The binder in this study, an antibody Fv, covers a mostly helical surface on which nonpolar side chains lie beside charged ones. That surface belongs to an antitoxin Xre/MbcA/ParS-like toxin-binding domain-containing protein from Xanthomonadales. Nothing here comes from a binding experiment: every structure and outcome is a prediction.

Target sequence: MTARTLEAWIVSLATLVTEDAREARRWYRSETIAQLDHTTAHELVQTGRGPAVVLFLLDVLRCELPAAAQAGSPQARMIRTA

Starting design: VH: QVQLVQSGAEVKKPGSSVKVSCKASGGSIRDAITSWVRQAPGQGLEWMGWIFLIFGLENYAQKFQGRVIITADESSNTAYMELNSLKSEDTAVYYCAKQDVLALIISPRDGTDALDIWGQGTMVTVSS VL: DIVLTQTPLSLPVSLGDQASISCRSSQSLLGRNGNNFLHWYLQKPGQSPKLLIYKASNRFSGVPDRFSGSGSGTDFTLKISRVEAEDLGVYFCSQTLYGFITTFGAGTKLELK

This is the structural model for those sequences.
């Protein structure tokens, strides 16, 4: 999968969390993810770890968001790690 | 309805490798997580790992890390599990099973999250 | 690793009995959205496992309503209100809380007395 294709998936998944595509893109570039070594999604994609961001967002979507989800950054809806 | 059909039984010698196939019909393997689970005779279920082809993701149980390789071929709609350096304790039925990822993408909060479709199993016997 | 402990390991019954199987998790399977990522499977003799209950209490398609799941957090129960011959086999609990990493309980064999 290309870096561009993976970015599109990540931004699309993040947009389901934020319910705001502009906020999802800002998050992608600028917000660090504590669960992923305090690294931005963009940096993770550029260093070959983009798939870990996808898995993180899928965990947020299925574990953290209610059926009538309120918008927010993916980190604010963090999945607890064991 | 999705179905998973696995390759036939195999008899292997210790130290060799086995590659089991899992062909999907009625749905695309691309949009699913395909997991591999084994069961030694008279014993319970042991998860080995999965592949999520659409994202190029794979994950392996720690016990099998370094010995198992899970792959998939979208053009043949087939997943594969290869187990290397076989030992007698690897004698088991090997299952593929899938989760419907399309429901995850469209409505991620409403998916089953579970292994809802299973292959028929492939017996692998490792003996001298 | 999340460990699932099933009790009992063997459950002898007569047809028509109620049956109850327990699964305990080493850590909570409750997501912040209220879902419990605990599932139940039945493996009938000579067959592949089949999904019965997903997310603790949801019956999968085609599963009779005599099967019910309950519990939250670390303690879960599968109940069969009236055991039928087709219900005999081994029941496994399973979890998928993080990363779709799957753990299984050791199984509970439901068998005739």
């Amino acid at each position: 999968m290309t870096a561009r294709t993976l970015e599109a998936w990540i931004v699309s998944l993040a947009t389901l969390v934020t319910e705001d595509a502009r906020e999802a893109r800002r998050w992608y570039r600028s917000e660090t993810i504590a669960q992923l070594d305090h690294t931005t999604a963009h940096e993770l994609v550029q260093t070959g770890r983009g798939p870990a961001v996808v898995l993180f967002l899928l965990d947020v979507l299925r574990c953290e968001l209610p059926a009538a989800a309120q918008a927010g950054s993916p980190q604010a809806r963090m999945i607890r790690t064991a | 309805q999705v179905q998973l059909v696995q390759s036939g039984a195999e008899v292997k010698k210790p130290g060799s490798s086995v590659k089991v196939s899992c062909k999907a019909s009625g749905g695309s393997i691309r949009d699913a997580i395909t997991s591999w689970v084994r069961q030694a005779p008279g014993q319970g279920l042991e998860w080995m790992g999965w592949i999520f082809l659409i994202f190029g993701l794979e994950n392996y149980a720690q016990k099998f890390q370094g010995r198992v390789i899970i792959t998939a071929d979208e053009s043949s709609n087939t997943a594969y599990m290869e187990l290397n350096s076989l030992k007698s304790e690897d004698t088991a039925v090997y299952y593929c099973a899938k989760q419907d990822v399309l429901a995850l993408i469209i409505s991620p909060r409403d998916g089953t999250d579970a292994l809802d479709i299973w292959g028929q199993g492939t017996m692998v016997t490792v003996s001298s | 690793d999340i460990v699932l402990t099933q009790t009992p390991l063997s459950l002898p019954v007569s047809l028509g009995d109620q049956a109850s199987i327990s699964c305990r998790s080493s850590q909570s399977l409750l997501g912040r959205n209220g879902n419990n990522f605990l599932h139940w499977y039945l493996q009938k003799p000579g067959q592949s496992p089949k999904l019965l209950i997903y997310k603790a209490s949801n019956r999968f398609s085609g599963v009779p309503d005599r099967f019910s799941g309950s519990g939250s957090g670390t303690d879960f129960t599968l109940k069969i209100s009236r055991v039928e011959a087709e219900d005999l086999g081994v029941y496994f609990c399973s979890q998928t809380l993080y990363g779709f990493i799957t753990t299984f309980g050791a199984g509970t064999k439901l068998e005739l007395k």

Binder residues are marked VH or VL, and unmarked residues are the target's. Numbering runs sequentially along each chain, without an antibody numbering scheme. Each mutant is built on the best design so far and compared with it.

What happens when VL Gly99Asp puts an acidic side chain into CDR-L3?

Result: The replacement is predicted to be advantageous and is carried forward. The backbone hydrogen bond to Asp59 survives, and the new side chain rests against Leu55. Elsewhere, VL Asn33 gains a hydrogen bond to the Cys63 backbone, while VH Arg109 leaves Ala67. The gains may outweigh the cost of placing a negative charge near Asp59.

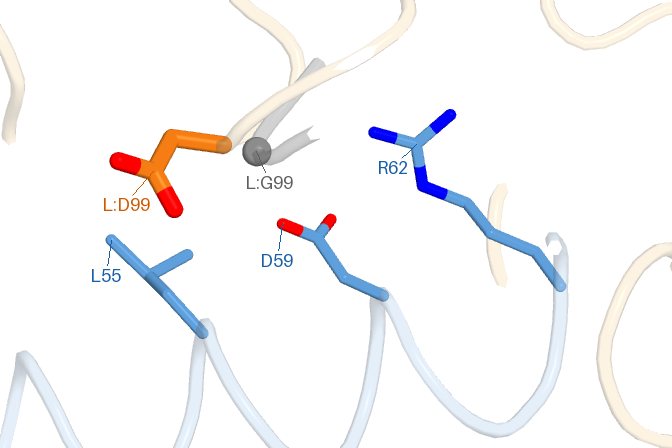
VL Gly99Asp beside Leu55, Asp59 and Arg62, with the old side chain gray, the new one orange and target residues blue. Only one of the repeated predictions is pictured each time, with dashes for its possible hydrogen bonds; the text follows the consensus of the predictions, so the two can differ.

How does VH Phe55Thr, in CDR-H2, fare?

Result: The modelled interaction gets much weaker. Phenylalanine spans Trp9, Leu13, Val54 and Leu58, whereas threonine reaches only Val54. VL Asn33 also loses its hydrogen bond to the Leu65 backbone. A short, partly polar side chain probably leaves too much of this hydrophobic patch uncovered.

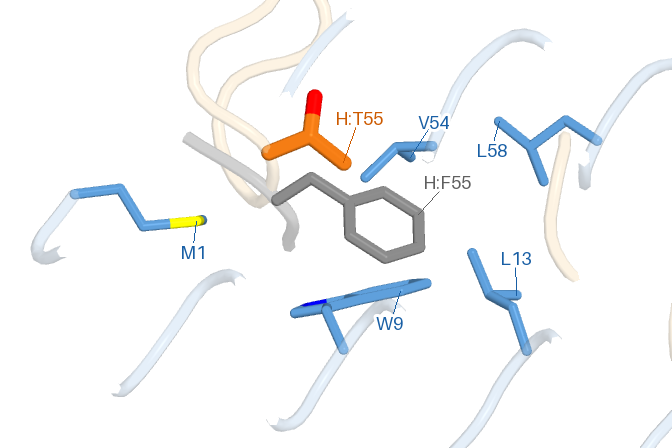
VH Phe55Thr with Trp9, Leu13, Val54 and Leu58.

Suppose VH Phe55Tyr and VH Gly56Arg in CDR-H2 come with VH Ile105Trp in CDR-H3?

Result: This mutant is predicted to be damaging. Tyrosine keeps Trp9, Leu13 and Leu58 but loses Val54. Arginine settles against Met1, which glycine only brushed, and tryptophan finds no lasting partner where isoleucine grazed Leu16. A hydroxyl may suit the nonpolar patch poorly, though no single replacement can be blamed.

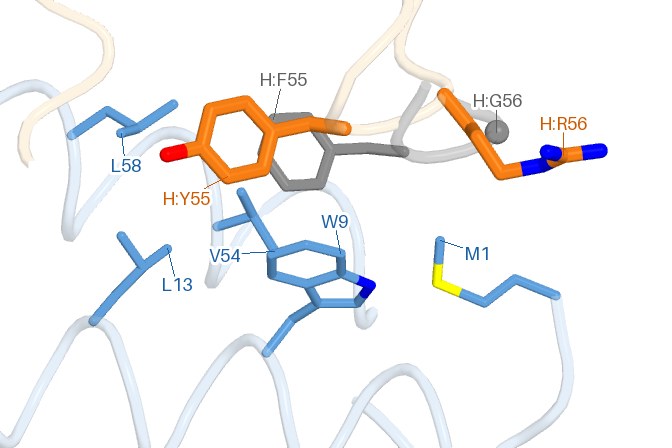
VH Phe55Tyr and VH Gly56Arg with Met1, Trp9, Leu13, Val54 and Leu58.

What does a negative charge do in CDR-H3, as VH Leu104Asp?

Result: It is predicted to be tolerated, with no real change, so the best design so far stands. Leucine lay against Arg62, but aspartate makes no stable contact, and the binder shifts on the target. An acid near an arginine is no guarantee of a salt bridge, and the leucine contact appears dispensable.

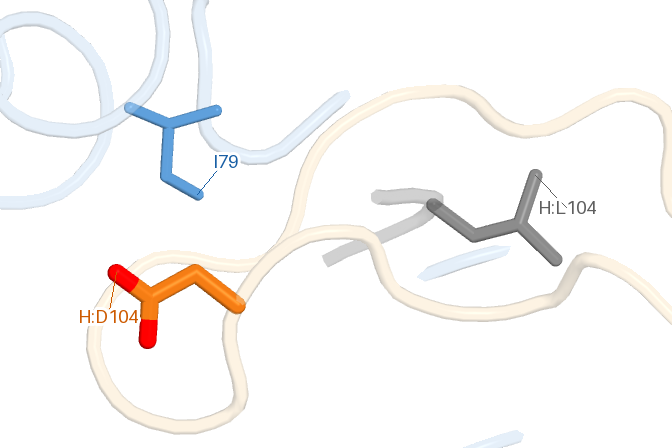
VH Leu104Asp near Ile79, with the old binder laid onto the new pose.

What if VH Phe55Tyr is joined by VL Arg32Trp in CDR-L1 and VL Thr96Asp in CDR-L3?

Result: Together they are predicted to be severely damaging. Tyrosine loses Leu58 this time. Tryptophan still touches Glu64 but gives up arginine's salt bridge to it, the backbone pairing with Cys63, and contacts with Ile79 and Thr81. Aspartate retains the backbone hydrogen bond to Arg62 and adds a salt bridge there, apparently too little to offset the losses.

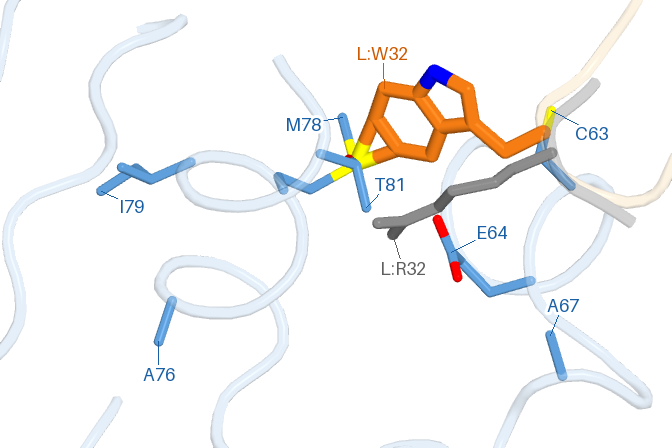
VL Arg32Trp with Cys63, Glu64, Ile79 and Thr81.

Where do VH Phe55Ile, VH Leu57Val and VH Ile105Tyr take the design?

Result: The modelled interaction gets weaker. Isoleucine keeps Trp9 and Val54 but trades Leu13 and Leu58 for Pro51 and Leu55. Valine holds only Pro51, where leucine also covered Val54 and Leu55. Tyrosine lies against Trp9 and Leu13 and hydrogen-bonds to Trp9. That gain may not repay the shorter reach of CDR-H2.

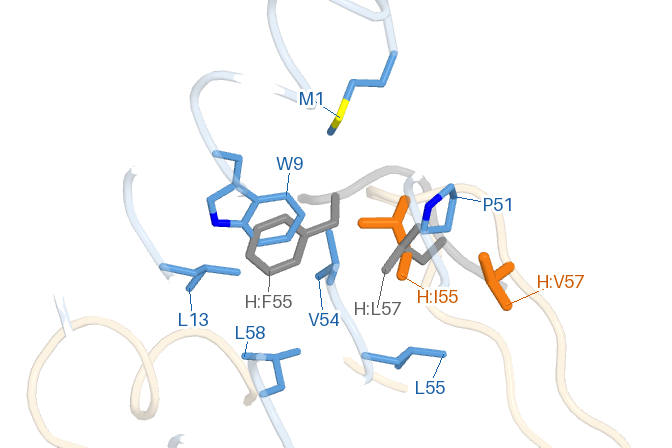
VH Phe55Ile and VH Leu57Val with Trp9, Leu13, Pro51, Val54, Leu55 and Leu58.

And VH Ile105Tyr alongside VL Asn33Val and VL Tyr98Asp?

Result: The combination is predicted to be highly damaging. Asparagine hydrogen-bonded to the backbone of Arg62, Cys63 and Leu65. Valine has no polar side-chain atoms and keeps only a contact with Leu65. Aspartate loses tyrosine's contact with Arg80 and brings its charge near Asp59, while VH Tyr105 merely skims Trp9, Leu13 and Leu16. The lost hydrogen bonds are a plausible cause, though not an isolated one.

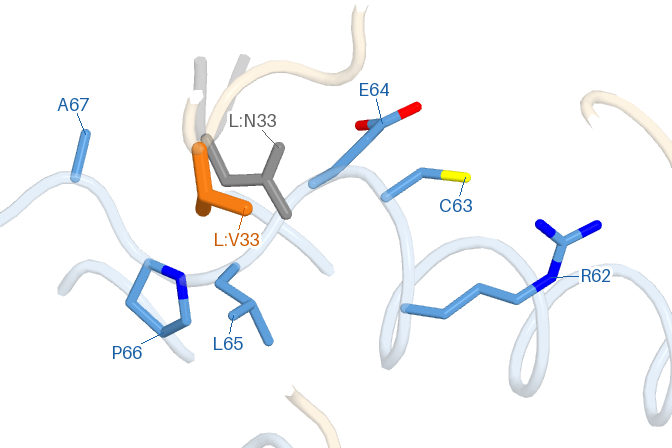
VL Asn33Val with Arg62, Cys63, Glu64 and Leu65.

What follows from VH Phe55Asn, VH Ile105Phe and VL Phe37Trp?

Result: The modelled interaction gets far weaker. The binder cannot be placed reliably, so its new contacts are unknown. Previously, VH Phe55 covered the patch around Trp9, VH Ile105 grazed Leu16 and VL Phe37 met Cys63. A small polar residue at VH 55 would plausibly hurt as threonine did, but the larger rings may contribute.

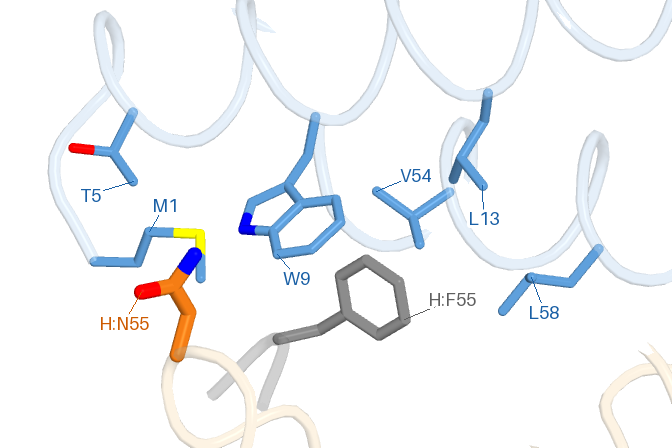
VH Phe55Asn with Trp9, Leu13, Val54 and Leu58, the mutant laid onto the earlier design's pose.

What about VL Phe37Arg alone, in CDR-L1?

Result: A much weaker modelled interaction follows. Arginine still touches Cys63, as phenylalanine did, but places a positive charge close to Arg62. Repulsion is a likely explanation, and the return of VH Arg109 to Ala67 does not make up the loss.

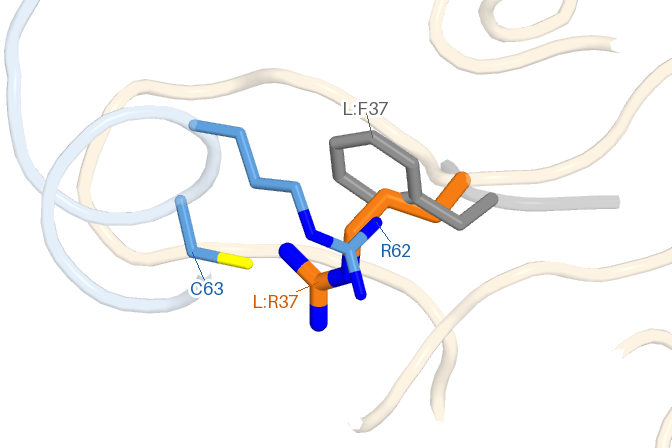
VL Phe37Arg beside Arg62 and Cys63.

How do VH Leu57Tyr, VL Gly31Leu and VL Asn33Asp behave together?

Result: They are predicted to be strongly damaging, and no trustworthy binding position emerges. Before, VH Leu57 covered Pro51, Val54 and Leu55, VL Gly31 brushed Cys63, and VL Asn33 bonded to the target backbone. Aspartate cannot donate hydrogen bonds as asparagine does and would sit near Glu64. Crowding by the two larger residues is also possible.

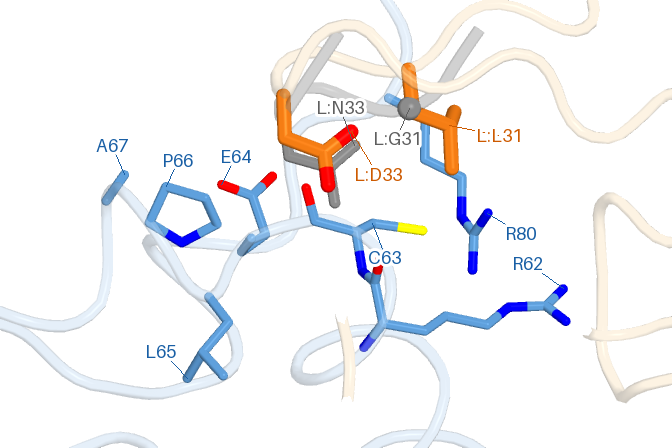
VL Asn33Asp and VL Gly31Leu with Arg62, Cys63, Glu64 and Leu65.

What does VL Leu97Arg do in CDR-L3?

Result: The modelled interaction gets weaker. The backbone at this position still hydrogen-bonds to Arg62, but no longer to Arg80. A positive side chain may be unwelcome near these arginines, although no direct charge clash appears.

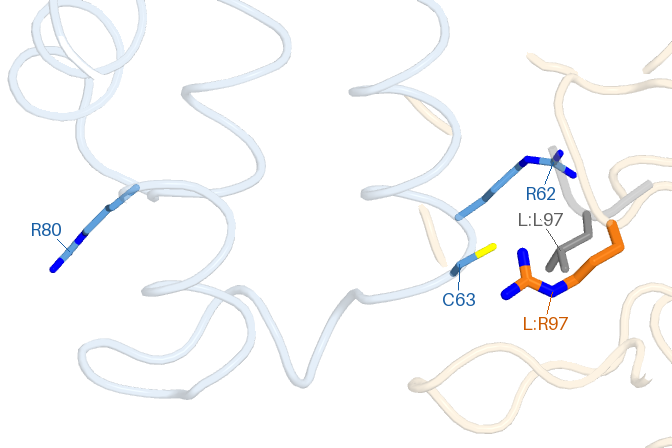
VL Leu97Arg with Arg62, Cys63 and Arg80.

What comes of VH Ile54Leu, VH Leu104Ile and VL Thr96Asn?

Result: The modelled interaction gets stronger, and all three are carried forward. VH Leu54 stays on Trp9, VL Asn96 preserves the backbone hydrogen bond to Arg62, and VH Ile104 reaches Leu61 as well as Arg62. Elsewhere, VH Arg109 regains Ala67, but VH Phe55 loses Leu13 and VH Asp113 loses its salt bridge to Arg62. A subtly better fit is possible, but these mixed changes do not clearly explain the gain.

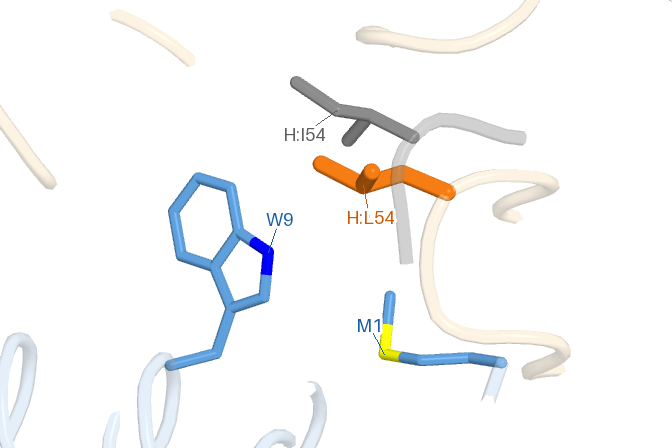
VH Ile54Leu with Met1 and Trp9.

Now take VH Val101Pro, VL Arg32Ser and VL Tyr98Gln: what is their effect?

Result: The set is predicted to be advantageous and becomes the best design so far. Serine gives up the salt bridge to Glu64, but keeps the backbone pairing with Cys63 and adds a hydrogen bond to that backbone. Proline grazes Leu58, where valine had no steady partner, and glutamine lightly touches Asp59, as tyrosine did.

Elsewhere, VH Ile105 settles on Leu16 and the salt bridge from VH Asp113 to Arg62 returns. VH Phe52, VH Leu57 and VH Arg109 release Leu58, Leu55 and Ala67, respectively. Credit cannot be divided, but the Glu64 salt bridge appears inessential.

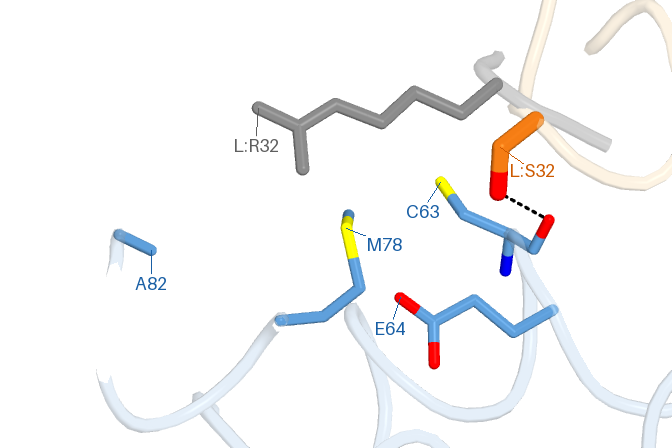
VL Arg32Ser with Cys63 and Glu64.

How does the design respond to VL Ser32Lys, VL Phe37Leu and VL Leu97Asn?

Result: They are predicted to be tolerated, with no clear gain, and are not kept. Lysine maintains the backbone pairing with Cys63 and exchanges serine's extra hydrogen bond for contact with Glu64. Leucine keeps Arg62 but loses Cys63. VL Asn97 preserves the backbone bond to Arg62, and VL Asn35 gains a hydrogen bond to the Arg62 backbone. Side chains here may have some freedom while the backbone bonds hold.

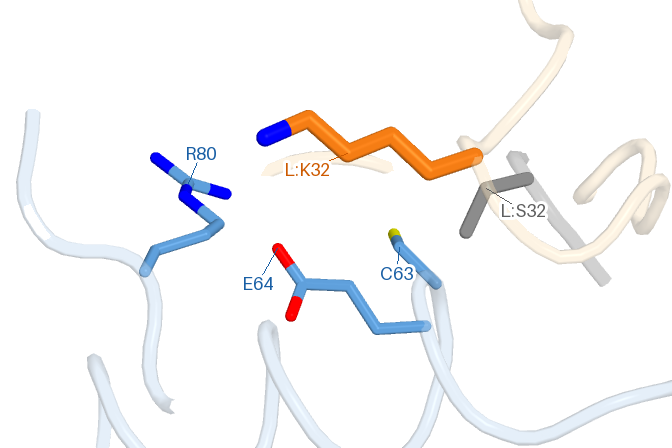
VL Ser32Lys with Cys63, Glu64 and Arg80.

What is the effect of VH Leu102Gly, VL Asn96Ser and VL Phe100Leu?

Result: This mutant is predicted to be damaging. Glycine loses Trp9 and only brushes Gln70, while serine keeps the backbone bond to Arg62. VL Leu100 retains Arg62 but misses Leu55 and Leu58. VH Phe52 and VH Phe55 pick up Leu58, and the latter also Leu13, as CDR-H2 lets go of Met1 and Leu6. Reduced hydrophobic coverage by the smaller side chains is a reasonable explanation.

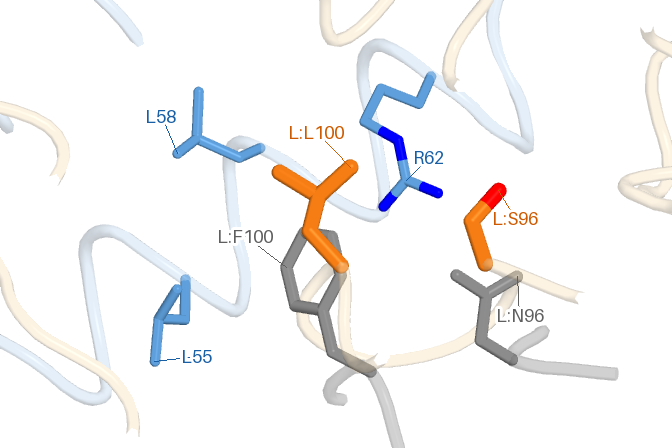
VL Phe100Leu and VL Asn96Ser with Leu55, Leu58 and Arg62.

What if VH Trp50Phe and VH Phe52Thr accompany VL Asp99Tyr?

Result: The modelled interaction weakens sharply. VH Phe50 only grazes Leu55, on which tryptophan rested, and threonine loses a faint contact with Leu58. Tyrosine removes the like charge near Asp59, keeps the backbone bond and lies against Leu55 and Asp59. The binder shifts, with CDR-H2 leaving Met1 and Leu6 for more contact with Val54, Leu55 and Leu58. Redistributing bulk around Leu55 may unseat it.

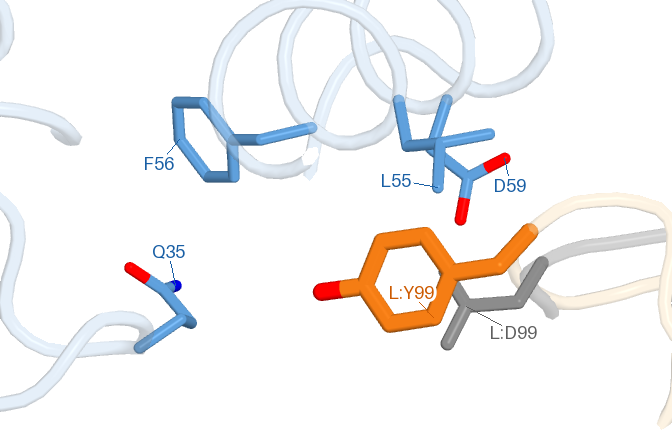
VL Asp99Tyr with Leu55, Phe56 and Asp59.

What happens with VH Arg109Gly, in CDR-H3?

Result: The replacement is predicted to be tolerated, leaving the interaction about the same, and is not adopted. Arginine only brushed Gln70 and glycine has no lasting contact, so this side chain probably contributes little.

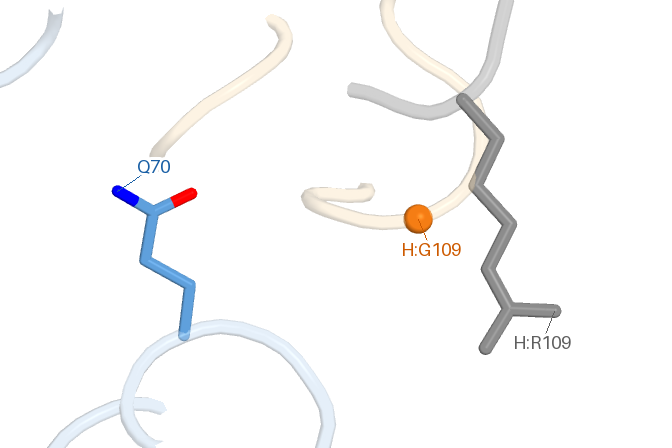
VH Arg109Gly near Gln70.

The best design overall carries VH Ile54Leu, VH Val101Pro, VH Leu104Ile, VL Arg32Ser, VL Thr96Asn, VL Tyr98Gln and VL Gly99Asp. Its interface is modelled with confidence, and its predicted interaction is far stronger than that of the starting design.

Final design: VH: QVQLVQSGAEVKKPGSSVKVSCKASGGSIRDAITSWVRQAPGQGLEWMGWIFLLFGLENYAQKFQGRVIITADESSNTAYMELNSLKSEDTAVYYCAKQDPLAIIISPRDGTDALDIWGQGTMVTVSS VL: DIVLTQTPLSLPVSLGDQASISCRSSQSLLGSNGNNFLHWYLQKPGQSPKLLIYKASNRFSGVPDRFSGSGSGTDFTLKISRVEAEDLGVYFCSQNLQDFITTFGAGTKLELK

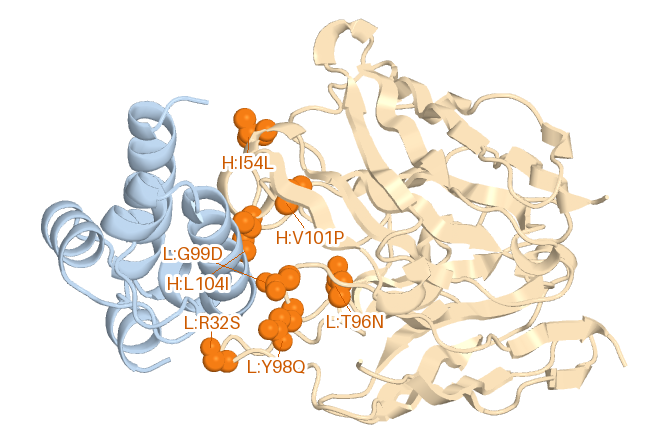
The whole final complex, with the target pale blue, the binder pale orange and the side chains that differ from the start as orange spheres.

So what does this target want? Over Trp9, Val54, Leu55 and Leu58, the predictions favor large nonpolar side chains. Phenylalanine at VH 55 has the clearest support. VH Trp50, VH Leu57, VH Leu102 and VL Phe100 also cover this face, although they were only replaced in combinations.

From Asp59 to Glu64, the predictions favor hydrogen bonds involving the backbone. Asparagine at VL 33 and the main chain at VL 32 engage Cys63, the main chain at VL 96 and VL 97 holds Arg62, and aspartate at VL 99 is preferred to glycine. Arg62 also sits against VL Phe37 and forms a salt bridge with VH Asp113. VH 104 and VH 109 appear more forgiving.

The predictions argue against a small polar residue at VH 55 and against arginine at VL 37 or VL 97. Less conclusively, they also disfavor losing the amide at VL 33 or shrinking the side chains that cover the hydrophobic face.